The target was a winged helix-turn-helix domain-containing protein from Legionella, and the sequence used may represent just one domain of it.

Target sequence: MKKKNSPDSLGNPPKNSQGYSNLKPNQRARILKAFKINPRLSTFTLRKMGIVSPAPRIGELREFHEIDTEWTDEADENGVMHHIALYVYYGKKSDLEGN

The binder was a nanobody (VHH), numbered here sequentially along its chain rather than by an antibody convention.

Starting sequence: EVQLLESGGGLVQPGGSLRLSCAASGRTSGLRSMAWFRQAPGKERELVSEIVRIGAIAYADSVKGRFTISRDNSKNTLYLQMNSLKPEDTAVYYCNAREFISGILVEYWGQGTLVTVSS

A model of the two together, with the target as the first chain:
């Protein structure tokens, strides 16, 4: 069964659960962890990870991180092509400046 | 200013292997990433693989498992090991490097090296 890329298919955000939080800091941390594995993440990939609104989260991350936006064509789960954002991660600004 | 010089292209049979090299020279300490792109006749240039300075690597789906990108920082050289080559891998392969200058993305491109996969 190759559904959903999320290991715990519950990837559905905000429930009444107290044990797990899809708060913005947790979403930003998940994005950064994913970027360290694959520096190119599209809007669709981020949404599949439970990041409901990728653009604002990326905007927040840009304060301390170098992230560029490119555009790419991707099919949604129904096969329909969309022209969407592709975010490219280069690292923390402080690390890149410090050499 | 950064200059990129590719080498290693050539003619190879399907199933064969090639290793591309890209020597970077000039002020390379600020580079944020290096990458390989390719352009087949009549097609748009596409990303093949990218390695960012922090070590994260991206591959195009069409090359995953067959191509390996690596960088030797002591030689300022980017490599692309291409195994299990297919005719659809035929293209001019371009080395790319990126940095940010005053917040603006600056790209550098090599002149390309031709890879032909043909029986």

The site spanned a helix, a loop and neighboring strands of the target. It offered nonpolar surface at P39, Y89, Y90 and L96, a positive charge at R40, and acidic side chains at E66, D68 and E70. The starting nanobody met it with all three CDR loops and framework residue L47. Every structure and effect described here came from a predictive model, and none was confirmed by experiment. Each step was made on the baseline, the best design up to that point, and compared with it.

## Step 1: R32H+A56I

R32H+A56I scored far below the baseline. In CDR1, R32 had formed a salt bridge with target E66 and lain against Y90 and L96, while A56 in CDR2 had rested on target K36 and P39. The variant could not be placed reliably. Histidine is shorter than arginine and mostly neutral, and isoleucine is much bulkier than alanine, so either could have disturbed the fit.

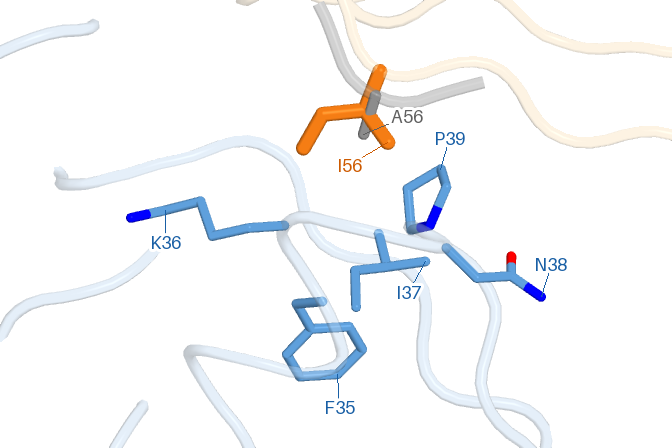
Binder A56I near target K36 and P39, with the old side chain in gray, the new one in orange and target residues in blue. The close-ups each come from a single predicted structure, whose polar contacts are dashed; the text goes by what most predictions agree on, which may be fewer bonds.

## Step 2: V52T+A56S

The CDR2 pair V52T+A56S was expected to reduce affinity. V52 had touched target P39 and Y90, but threonine kept only P39. S56 retained alanine's contacts and added hydrogen bonds to the target backbone at F35 and K36, and binder F100 gained contact with target D68. These gains may have been outweighed by the cost of placing a hydroxyl on nonpolar surface.

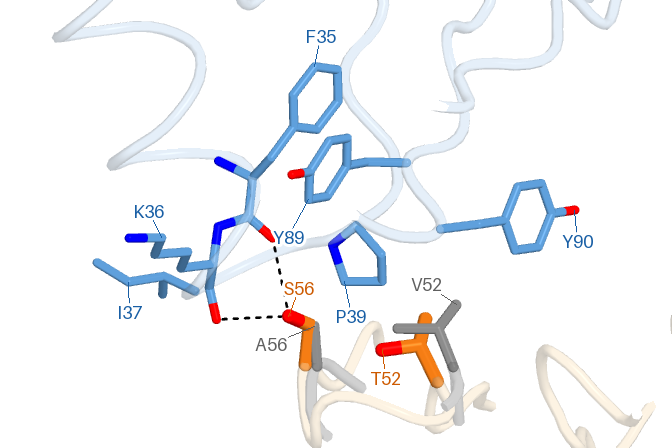
Binder V52T and A56S near target F35, K36, P39 and Y90.

## Step 3: I54P+A56S

The calculation strongly disfavored I54P+A56S. Binder I54 had leaned on target Y89, and the variant had no dependable binding mode. Since A56S had been compatible with a defined complex in step 2, suspicion fell on proline, which could have distorted the CDR2 backbone.

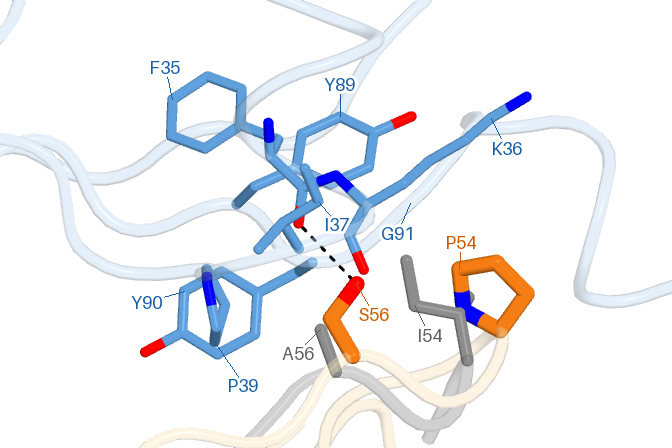
Binder I54P and A56S near target K36, P39 and Y89.

## Step 4: S33T+I57L

S33T+I57L scored far below the baseline. S33 in CDR1 had sat against target Y90, whereas I57 in CDR2 had only grazed target I37, N38 and P39. Both mutations were conservative, yet the model could not settle on a complex. The earlier contacts did not explain so large a loss.

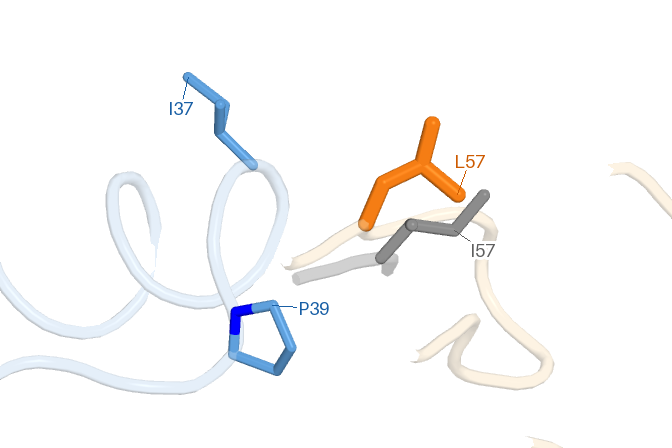
Binder I57L beside target I37 and P39.

## Step 5: R32K+S33P

A large drop in affinity was predicted for R32K+S33P, and the variant's position on the target was uncertain. Lysine preserved the charge that binder R32 had offered target E66. Proline, however, removed a backbone NH and restricted CDR1 where S33 had met target Y90, making it the likelier source of trouble.

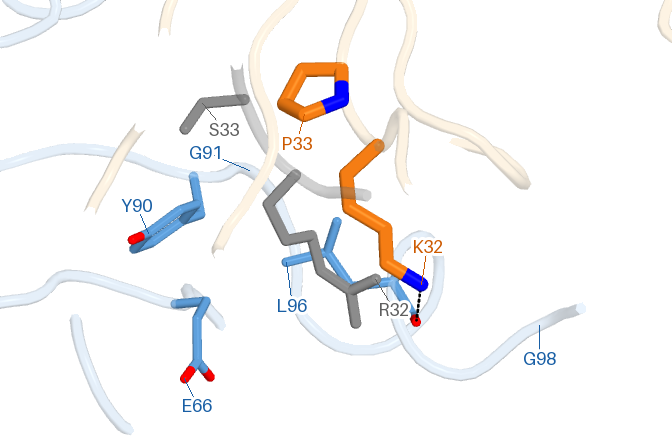
Binder R32K and S33P near target E66, Y90 and L96.

## Step 6: R98Y+F100Q

R98Y+F100Q, both in CDR3, was heavily disfavored by the calculation. R98 had formed a salt bridge with target E70 and both hydrogen-bonded to and lain against Y90, despite the like charge of R40 nearby. F100 had covered target E66 and Y90. No reliable complex emerged, perhaps because a charge pair and a hydrophobic contact were given up together.

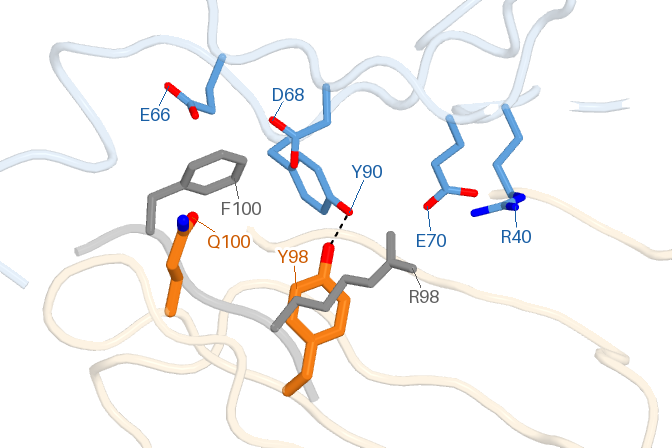
Binder R98Y and F100Q near target R40, E66, E70 and Y90.

## Step 7: R32Y+V52L

With R32Y+V52L the design fell far below the baseline and could not be positioned with confidence. Tyrosine could not reproduce the salt bridge from binder R32 to target E66. Leucine kept position 52 hydrophobic, but may have been too long for the space valine had filled against target P39 and Y90.

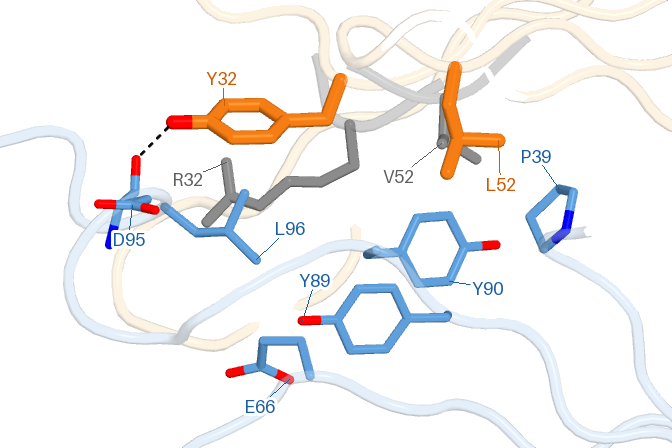
Binder R32Y and V52L near target P39, E66 and Y90.

## Step 8: R32Q+F100Y

R32Q+F100Y was expected to reduce affinity sharply. Both original side chains had contacted target E66 and Y90, and the variant's arrangement was unresolved. Glutamine removed the positive charge facing E66, while tyrosine added a hydroxyl to a ring already in contact with the target. Their effects could not be separated.

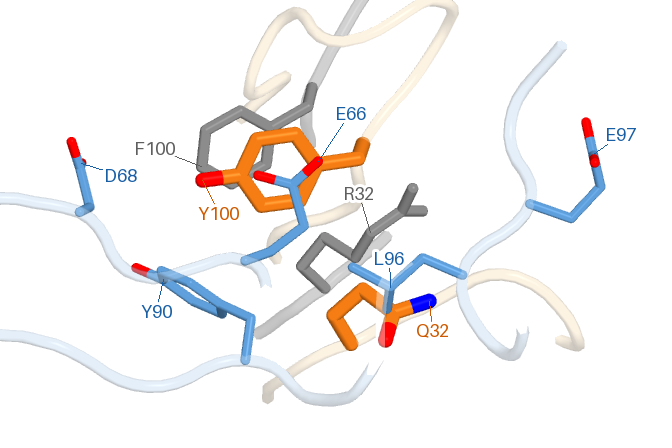
Binder R32Q and F100Y near target E66, D68 and Y90.

## Step 9: I101R+S102G

I101R+S102G scored about level with the baseline and was not kept. Neither CDR3 position made lasting contact with the target before or after mutation, which probably explained why such different chemistry mattered so little.

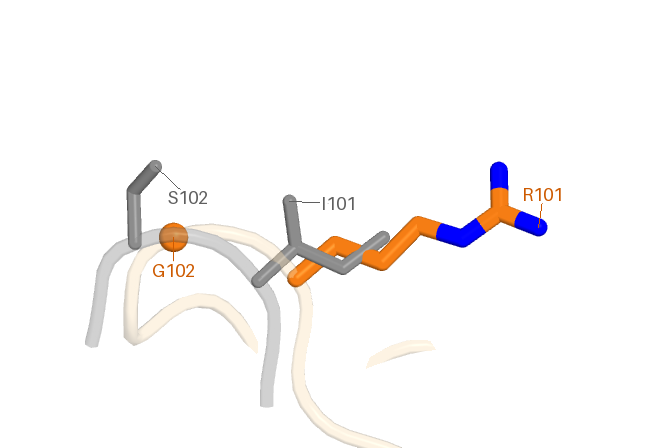
Binder I101R and S102G, with no target residue close enough to be drawn.

## Step 10: R98E+L105A

The calculation placed R98E+L105A far below the baseline, without a trustworthy complex. Glutamate at binder position 98 might have suited target R40, but it would also have turned the attraction to target E70 into repulsion. Alanine shortened L105, a CDR3 residue that had lightly brushed target D68 and Y90. The charge reversal seemed the more likely cause.

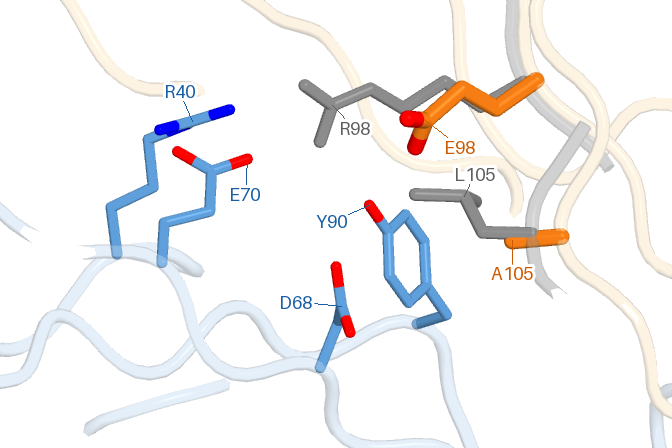
Binder R98E and L105A laid onto the earlier design's pose, near target R40, D68, E70 and Y90.

## Step 11: V52T+A56R

V52T+A56R was strongly disfavored, and no clear binding mode remained. It differed from the step 2 variant only in having arginine instead of serine at binder position 56, and that variant had still formed a defined complex. A long, positive side chain therefore appeared ill suited to the spot beside target K36 and P39.

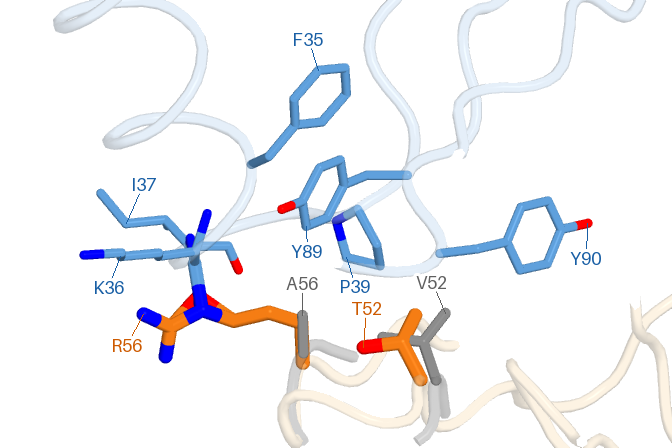
Binder V52T and A56R near target K36, P39 and Y90.

## Step 12: R53G+I54V

Predicted affinity fell steeply with R53G+I54V. In CDR2, R53 had hydrogen-bonded to target N99, and I54 had reached target Y89. The variant could not be reliably placed. Glycine may have loosened the loop just as valine shortened its reach.

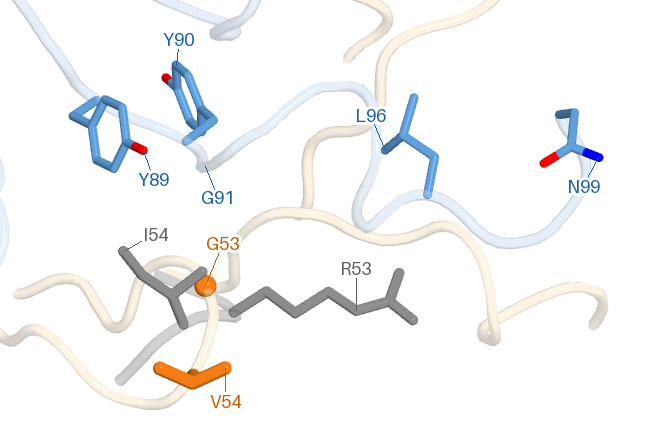
Binder R53G and I54V near target Y89, L96 and N99.

## Step 13: R32K+E50D

R32K+E50D left predicted affinity essentially unchanged and was not adopted. K32 kept the salt bridge to target E66 and the contact with Y90, though not that with L96. In CDR2, D50 preserved the salt bridge from E50 to target R40 and also lay against that side chain. Conserving both charges apparently sufficed, which pointed further to S33P as the problem in step 5.

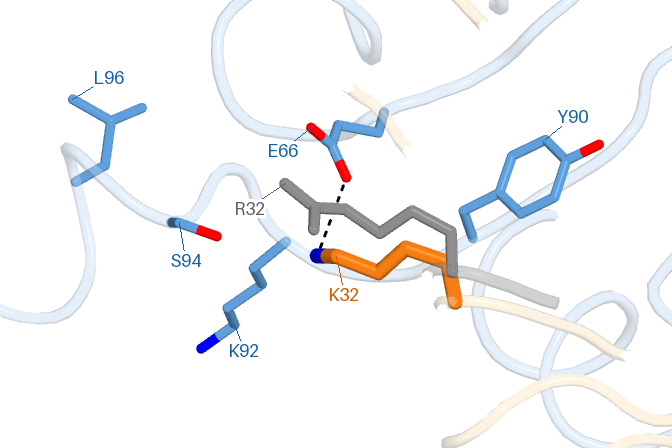
Binder R32K near target E66, Y90 and L96.

## Step 14: E50K+I54L

E50K+I54L scored far below the baseline, with no credible placement on the target. Lysine replaced the binder's acidic partner for target R40 with a like charge, a plausible source of repulsion. The reshaped side chain at position 54, next to target Y89, could also have contributed.

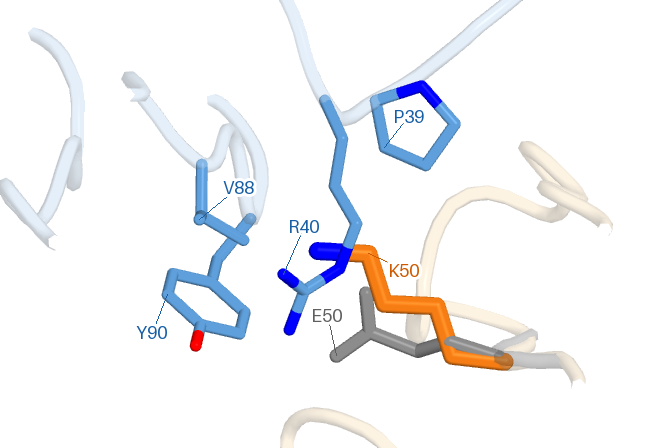
Binder E50K laid onto the earlier design's pose, near target P39, R40 and Y90.

## Step 15: R53V+F100M

R53V+F100M was expected to enhance affinity and became the new baseline. V53 gave up the hydrogen bond to target N99 and only skimmed Y90 and L96. M100 stayed against target E66 but left Y90, which binder L105 now contacted more fully. Flexible methionine may have let CDR3 settle differently, although the contacts alone did not account for the gain.

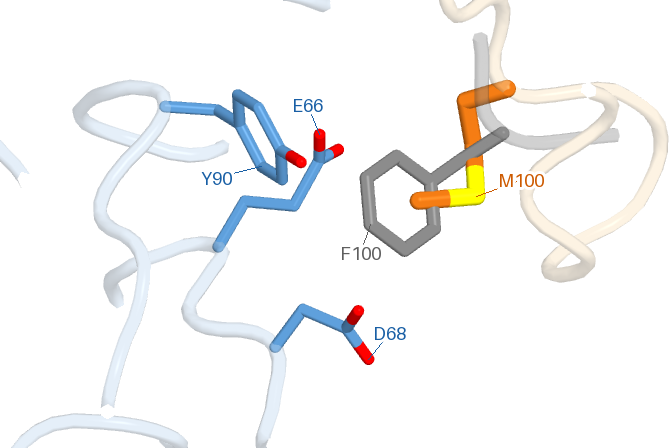
Binder F100M near target E66, D68 and Y90.

## Step 16: V53R+E107D

V53R+E107D scored below the new baseline. The restored arginine lay against target L96 and hydrogen-bonded to the backbone of N99, and binder S33 gained contact with target Y90. Position 107 in CDR3 had no stable target contact in either form. This suggested that valine at 53 had contributed to the previous gain, though an indirect effect of E107D could not be excluded.

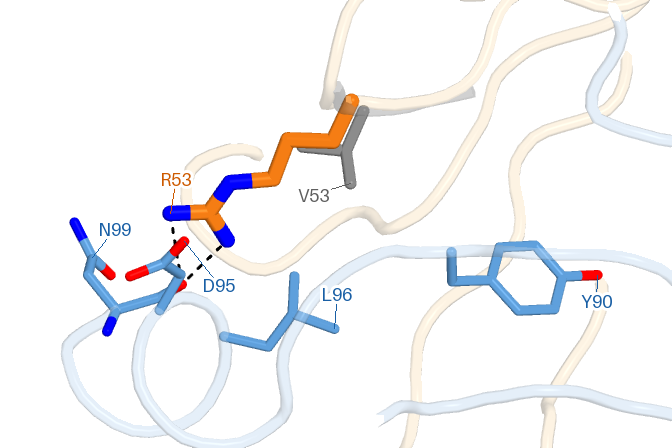
Binder V53R near target Y90, L96 and N99.

## Step 17: R32S+A56V

The calculation strongly disfavored R32S+A56V. S32 still touched target Y90 but lost L96 and the salt bridge to E66. V56 added target I37 and N38 to alanine's contacts. Elsewhere, binder S33 and R98 gained packing against target Y90 and M100 against D68, while A58 left target R40 and L105 left Y90. The new contacts apparently could not offset the lost charge pair and the shifted fit.

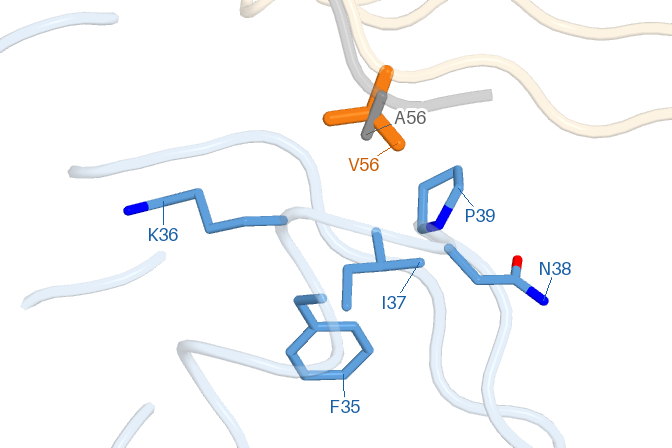
Binder A56V near target K36, I37, N38 and P39.

## Step 18: E50Q+I54Y

E50Q+I54Y was favored by the calculation and became the baseline. Q50 exchanged the salt bridge to target R40 for a hydrogen bond. Whereas I54 had touched only target Y89, Y54 lay against F35, K36, Y89 and Y90 and hydrogen-bonded to the F35 backbone. Binder S33 gained contact with target Y90, and A56 lost K36. Tyrosine's span from helix to strand offered an attractive explanation, but glutamine may have mattered as well.

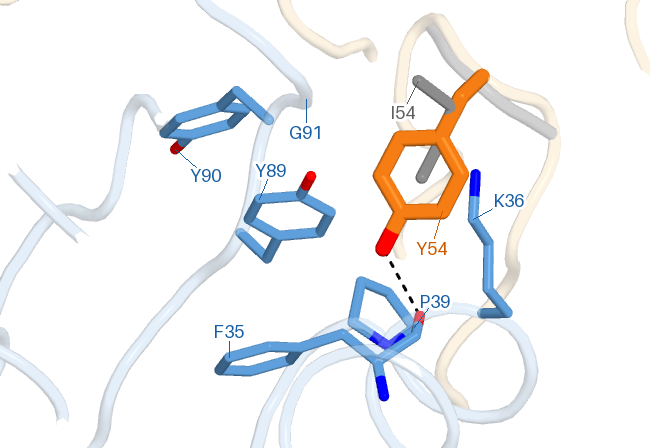
Binder I54Y near target F35, K36, Y89 and Y90.

## Step 19: S29P+Y54R

S29P+Y54R scored about the same as the baseline, which was retained. In CDR1, position 29 traded a glancing contact with target N99 for equally light ones with E97 and G98. R54 lost all of tyrosine's contacts and lay against target L96 instead. Binder R32 gained a hydrogen bond to the target backbone at E97, while S33 left Y90. These new interactions may have compensated, so tyrosine was not shown to be essential.

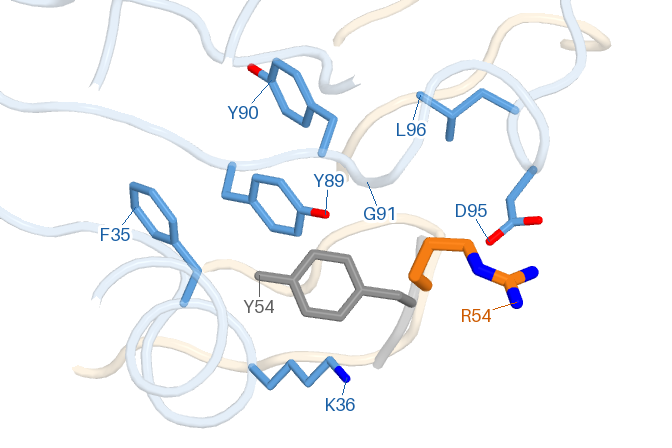
Binder Y54R near target F35, Y89, Y90 and L96.

## The final design

The best design came from step 18 and carried E50Q+R53V+I54Y+F100M. It scored far above the starting nanobody, and its interface was predicted with confidence.

Final sequence: EVQLLESGGGLVQPGGSLRLSCAASGRTSGLRSMAWFRQAPGKERELVSQIVVYGAIAYADSVKGRFTISRDNSKNTLYLQMNSLKPEDTAVYYCNAREMISGILVEYWGQGTLVTVSS

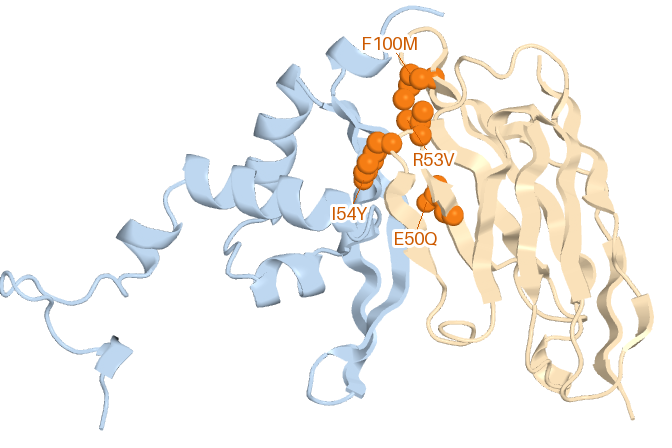
The final complex, with the target in pale blue, the binder in pale orange and side chains that differ from the start as orange spheres.

## What the predictions favored

The interface centered on target Y90, surrounded by binder R32, S33, V52, Y54, R98 and L105. Beside it, the predictions favored positive side chains facing the target's acidic residues: arginine or lysine at binder position 32 for E66, and arginine at 98 for E70. Every variant lacking either charge scored far lower, although each carried a second mutation. Opposite target R40, position 50 accepted glutamate, aspartate or glutamine, so a hydrogen-bonding partner appeared sufficient, whereas the lysine variant fared badly.

Around target P39, compact nonpolar residues were preferred, with valine at binder position 52 and alanine at 56 and 58. Position 54 accommodated a long side chain with a polar tip, either tyrosine reaching target F35 and Y89 or arginine lying against L96. Valine at 53 and methionine at 100 were favored together, while the non-contacting positions 101 and 102 tolerated change.

The predictions argued against reversing the charge at binder positions 50 or 98, enlarging 52 or 56, and placing proline at 33 or 54. Because mutations came in pairs, these remained inferences. Added hydrogen bonds or contacts did not by themselves ensure higher predicted affinity.